Client: The target is a DUF7716 domain-containing protein from Actinomycetes, or possibly one domain of it.

Target sequence: MEMLLGRVLCTAGELPWTHALFAPPDSRFDDESLPVLVWDVDDVADGATDLPSQASVLGYEYVLGIDDVQSIVANARAQRPGATTADLLLAFQHYLARDAFVVWTR

Starting minibinder, 85 residues: SVVELRRAARYMINVTKKLMKKVEESGKPGWREVYARLEKLLAALLAVRASVANPEISRSVKEELVREGEVSFYEVRAYARGFLQ

Where does the binder sit?

Consultant: Mainly through its first helix, it lies against target strand residues including Y62 and L64, the neighbouring loop residues W17, T18 and V41, and a helix bearing Y95 and L96. The site is rich in acidic side chains, among them D40, D42, D50, E61 and D99. All structures and binding outcomes here are computed, not measured.

Client: With the starting design as the reference, is complex formation favoured or disfavoured by N14->Q?

Consultant: Favoured, by prediction. In helix 1, the binder's N14 rests against target V41 and hydrogen-bonds to Y62. Glutamine keeps both contacts, adds packing against target G65, and hydrogen-bonds to the backbone of W17 and H19. Its extra methylene probably brings the amide within reach of that backbone. Although binder K22 loses a salt bridge to target D42, this mutant becomes the reference.

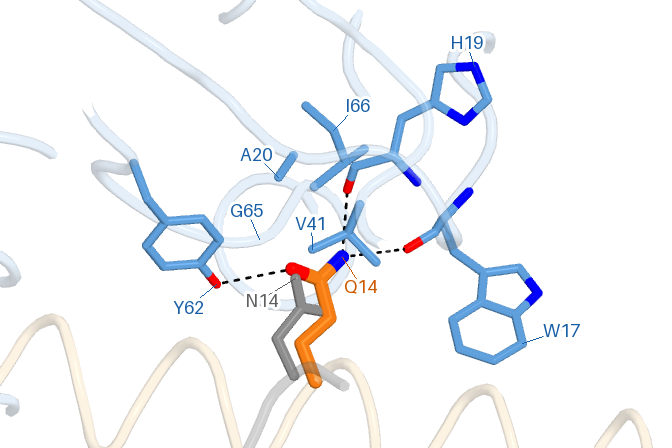
N14->Q near target W17, H19, V41, Y62 and G65, with the old side chain gray, the new one orange and target residues blue. The close-ups each come from a single predicted structure, whose polar contacts are dashed; the discussion ignores those that don't recur across predictions.

Client: Is the L19->K mutant predicted to be the better binder?

Consultant: No, predicted comparable. The helix 1 leucine only grazes target D42, whereas lysine forms a salt bridge with it. The cost of taking water away from both charges may cancel the gain. The reference keeps leucine.

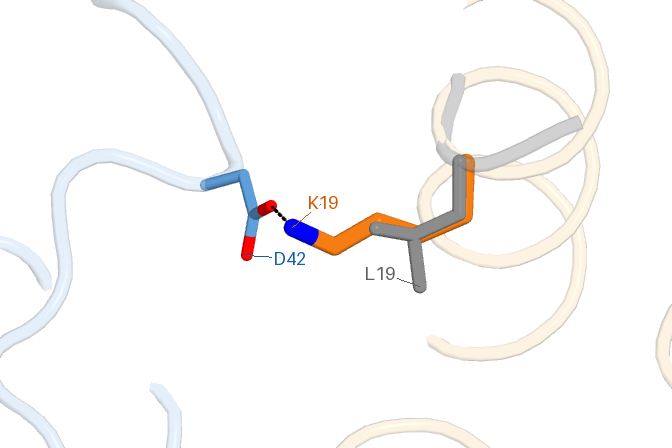
L19->K beside target D42.

Client: Were the binder to carry Q14->L, how would it fare?

Consultant: Far worse than the reference, the predictions say. Leucine still touches target V41 but loses G65, and its side chain cannot hydrogen-bond to W17, H19 or Y62. Elsewhere, binder K22 regains its salt bridge while R6 loses one. Hydrophobic bulk seems a poor replacement for the amide.

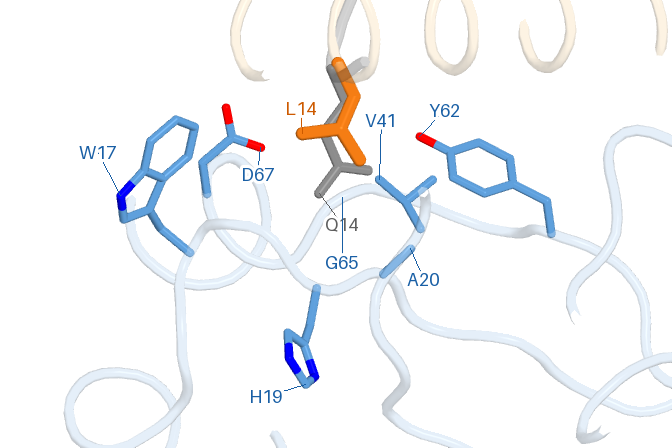
Q14->L among target W17, H19, V41, Y62 and G65.

Client: Might Y11->F be expected to bind more poorly?

Consultant: No; predicted binding is similar. Either ring at this helix 1 position lies against target V41, D50 and Y62, suggesting that the hydroxyl contributes little. Binder R10 loses its packing against target L96. Tyrosine stays.

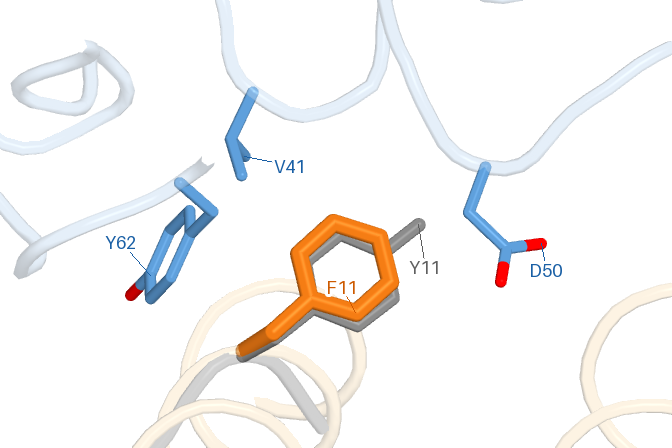
Y11->F with target V41, D50 and Y62.

Client: Does R10->V favour or disfavour complex formation?

Consultant: It is predicted to disfavour it strongly. From helix 1, the binder's R10 lies along target L64 and L96, hydrogen-bonds to the L96 backbone and pairs with D99. Valine cannot be placed reliably, so its contacts are uncertain, but a short, uncharged side chain presumably cannot do those jobs.

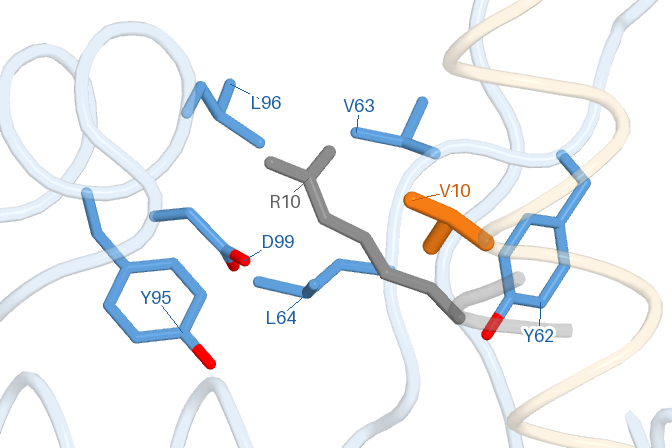
R10->V near target L64, L96 and D99.

Client: Is Y74->N predicted to make a better binder?

Consultant: No, a comparable one. The binder's Y74, in helix 3, hydrogen-bonds to target D50, while asparagine makes no lasting contact. That bond appears dispensable, though the reference keeps tyrosine.

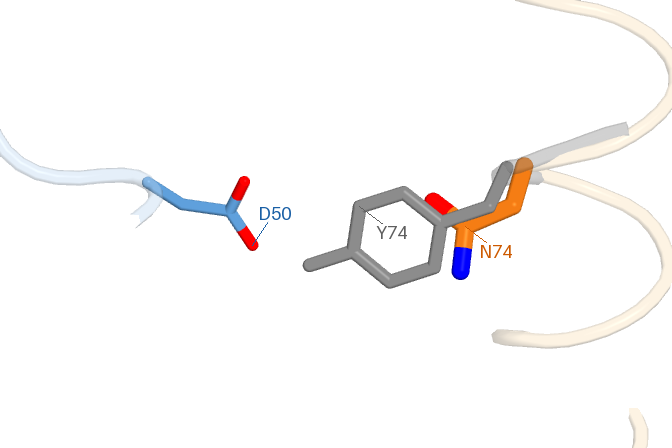
Y74->N beside target D50.

Client: How would a binder carrying R7->W fare against the reference?

Consultant: It is expected to do worse. The helix 1 arginine forms a salt bridge with target E61. Tryptophan only brushes E61, Y62 and V63, so it apparently gives up a charge pair without seating its large ring in return.

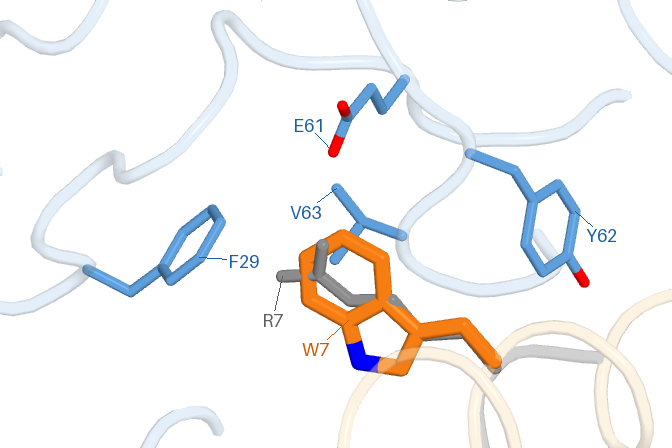
R7->W near target E61, Y62 and V63.

Client: Might the R6->K mutant bind more poorly?

Consultant: No; similar binding is expected. Early in helix 1, lysine preserves arginine's packing and salt bridge with target D99 but drops the hydrogen bond to the A97 backbone. That bond seems to matter little. The substitution is not kept.

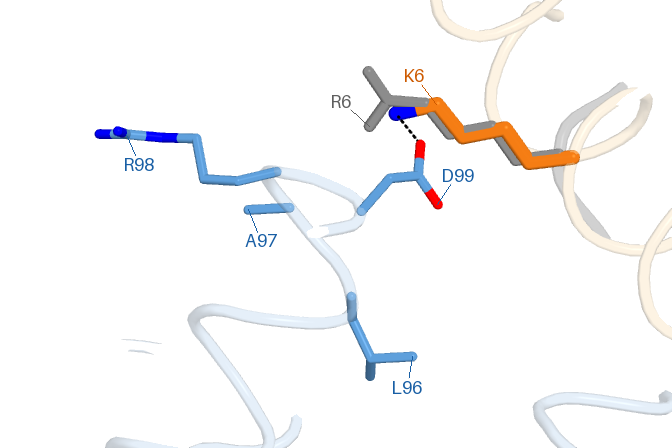
R6->K near target A97 and D99.

Client: Is complex formation favoured or disfavoured by K21->W?

Consultant: Favoured, as computed. Toward the far end of helix 1, lysine leans on target W17. Tryptophan covers both W17 and T18, and binder Y11 gains a hydrogen bond to the backbone of target D50. A broad aromatic face probably suits this loop better than a flexible, charged chain. This mutant is the new reference, carrying Q14 and W21.

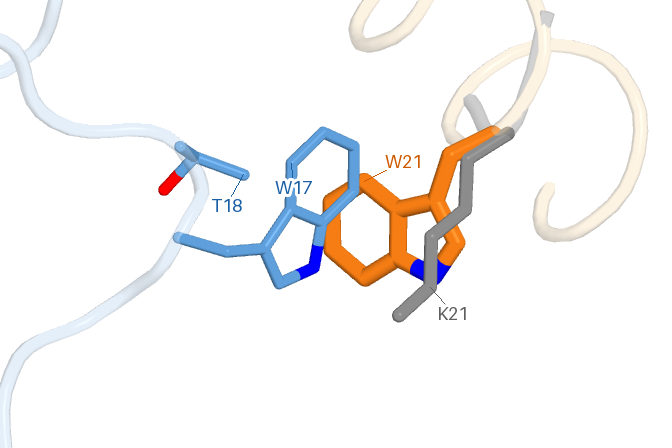
K21->W beside target W17 and T18.

Client: Is the Q14->H mutant predicted to be the better binder here?

Consultant: No, predicted worse. Histidine retains glutamine's contacts with target W17, V41, Y62 and G65 and also touches A20, but the hydrogen bond to the H19 backbone disappears. The rigid ring may be unable to satisfy both backbone partners at once.

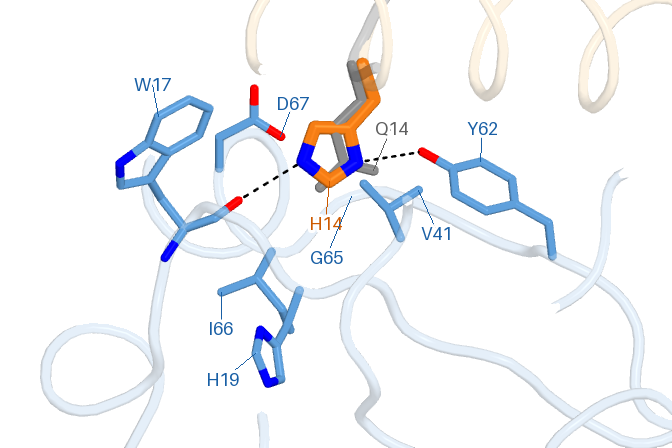
Q14->H among target W17, H19, V41, Y62 and G65.

Client: Were the binder to carry Q14->A, how would it compare?

Consultant: Far worse than the reference, by prediction. Alanine makes only glancing contact with target V41 and Y62, and all of glutamine's side-chain hydrogen bonds vanish. Binder K18 shifts its packing from target W17 to V41, and binder R10 gains a bond to the target's Y95 backbone, apparently without making up the loss.

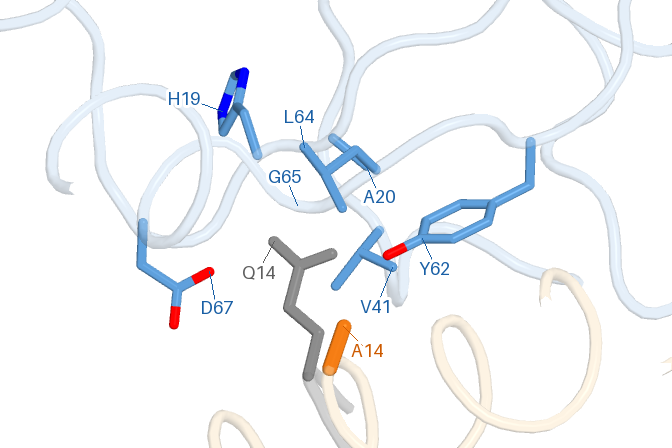
Q14->A near target H19, V41, Y62 and G65.

Client: Might R10->Q be expected to weaken binding?

Consultant: Yes, poorer binding is expected. In this reference, arginine rests on target L64 and pairs with D99; glutamine merely skims Y62, Y95 and D99. Other contacts rearrange too, with binder R7 losing its bridge to target E61. Taken with the valine mutant, this suggests that the position needs reach, positive charge or both.

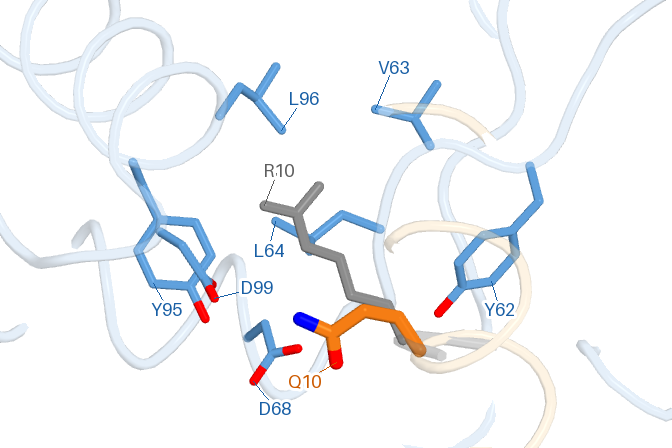
R10->Q near target Y62, L64, Y95 and D99.

Client: Does K22->N favour or disfavour the complex?

Consultant: Neither; predicted formation is about the same. The helix 1 lysine bridges to target D42, while asparagine finds no stable partner. Binder W21 also loses touch with target T18, and binder Y11 loses its bond to target D50. None of these contacts looks decisive here. Lysine stays.

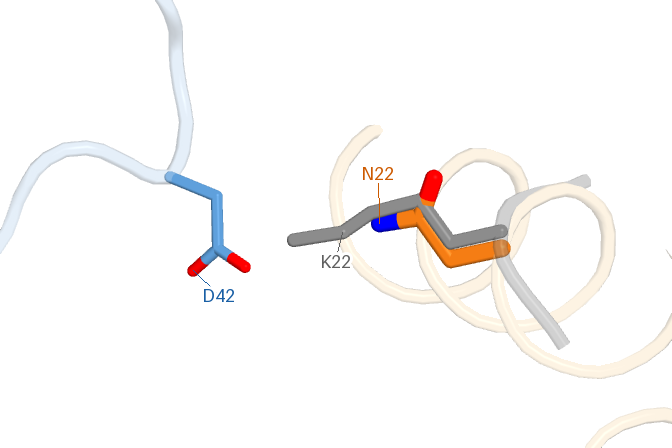
K22->N beside target D42.

Client: Is V15->M predicted to bind better?

Consultant: No, predicted comparable. Valine, midway along helix 1, contacts target V41, and methionine extends that to D42. Meanwhile binder R81, in helix 3, loses its bonds to target D46 and the V44 backbone. The changes may offset each other, and valine remains.

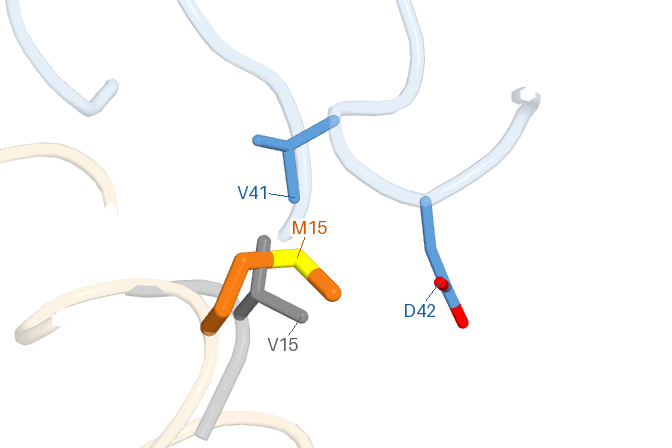
V15->M with target V41 and D42.

Client: How would the binder fare with Y11->N?

Consultant: It is predicted to be on par with the reference. Asparagine keeps contact with target Y62 but gives up V41 and D50, while binder R10 gains a hydrogen bond to the target's V63 backbone. The aromatic ring seems optional despite its broad contact. The reference is unchanged.

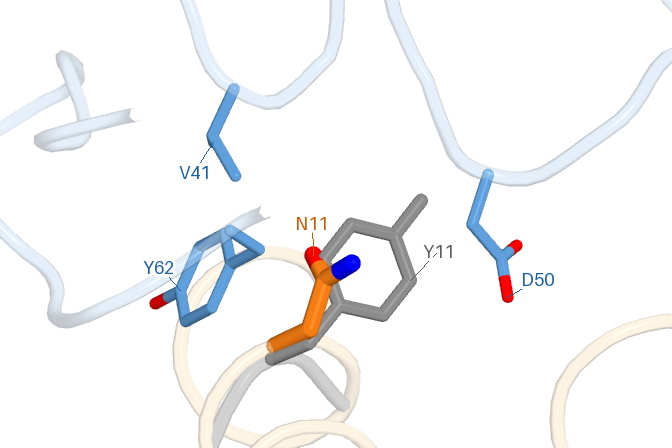
Y11->N with target V41, D50 and Y62.

Client: Might Q14->N, restoring the starting residue, bind more poorly?

Consultant: Yes, that is the prediction. Asparagine holds on to target V41 and Y62 but loses G65 and the backbone bonds to W17 and H19, probably because it is too short. Binder K18 also comes away from target W17.

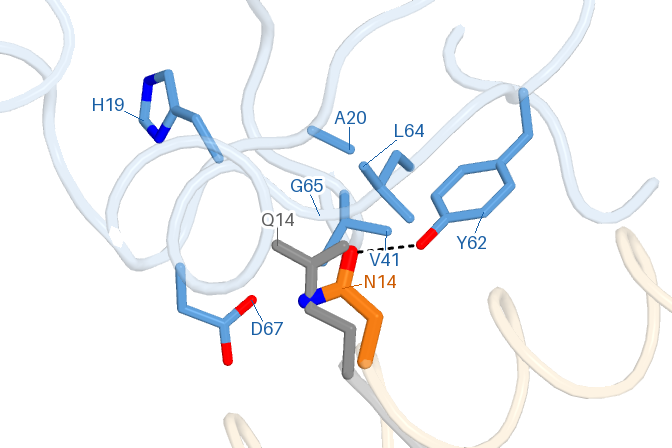
Q14->N near target H19, V41, Y62 and G65.

Client: Is complex formation favoured or disfavoured by R6->M?

Consultant: Favoured, according to the predictions. In this reference, arginine hydrogen-bonds to the backbone of target A97; methionine instead lies against D99. Binder A53, in helix 2, also meets target D99, and binder R10 bonds to the target's Y95 backbone, though binder R81 lets go of target V44 and D46. A flexible, neutral side chain may help its neighbours settle around D99. This mutant becomes the reference, carrying M6, Q14 and W21.

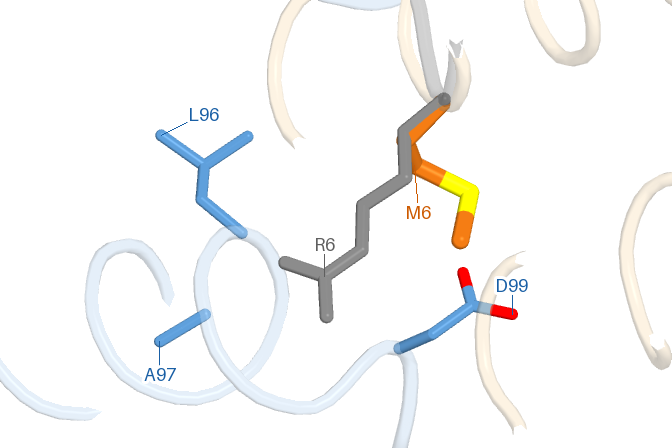
R6->M near target L96, A97 and D99.

Client: With M6 in the binder, is Q14->N predicted to be better?

Consultant: No, predicted comparable. Asparagine again keeps target V41 and Y62 while losing W17, H19 and G65. Among other shifts, binder K22 and R81 replace K18 in pairing with target D42, and the backbone of binder R10 bonds to target Y62. These might compensate, but the contacts do not clearly explain why the substitution is now tolerated. Glutamine stays.

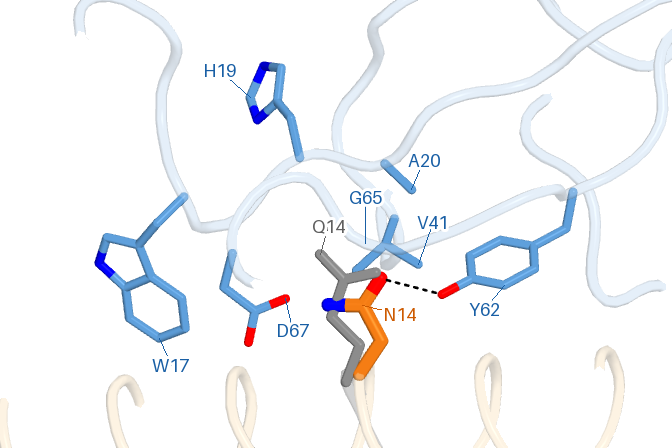
Q14->N among target W17, H19, V41, Y62 and G65.

Client: Which design ranks best overall?

Consultant: The one combining R6->M, N14->Q and K21->W. It is predicted to bind far better than the start, and its interface is modelled with confidence.

Its sequence: SVVELMRAARYMIQVTKKLMWKVEESGKPGWREVYARLEKLLAALLAVRASVANPEISRSVKEELVREGEVSFYEVRAYARGFLQ

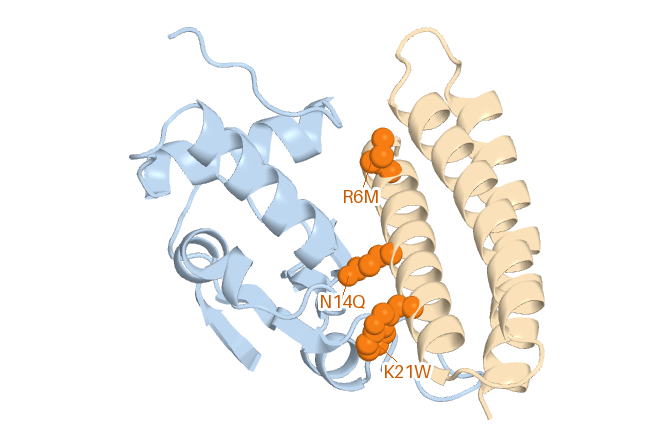
The whole final complex, with the target pale blue, the binder pale orange and the substituted side chains M6, Q14 and W21 as orange spheres.

Client: What does this target want from a binder?

Consultant: The predictions favour an interface carried by helix 1. At binder position 14 they prefer glutamine, whose amide reaches the target backbone at W17 and H19. Leucine and alanine are very costly there, histidine less so, and asparagine's penalty depends on the surrounding sequence.

They also favour arginine at binder position 10, spanning target L64 and D99, and at position 7, facing target E61. Avoid shorter, neutral residues at 10 and tryptophan at 7. Tryptophan does suit binder position 21, against target W17, and methionine is preferred at 6, beside target D99.

Binder positions 11, 15, 19, 22 and 74 tolerate the substitutions tried. Acidic as the site is, adding or removing a salt bridge to target D42 barely changes predicted binding, so positive charge seems to pay only in particular places.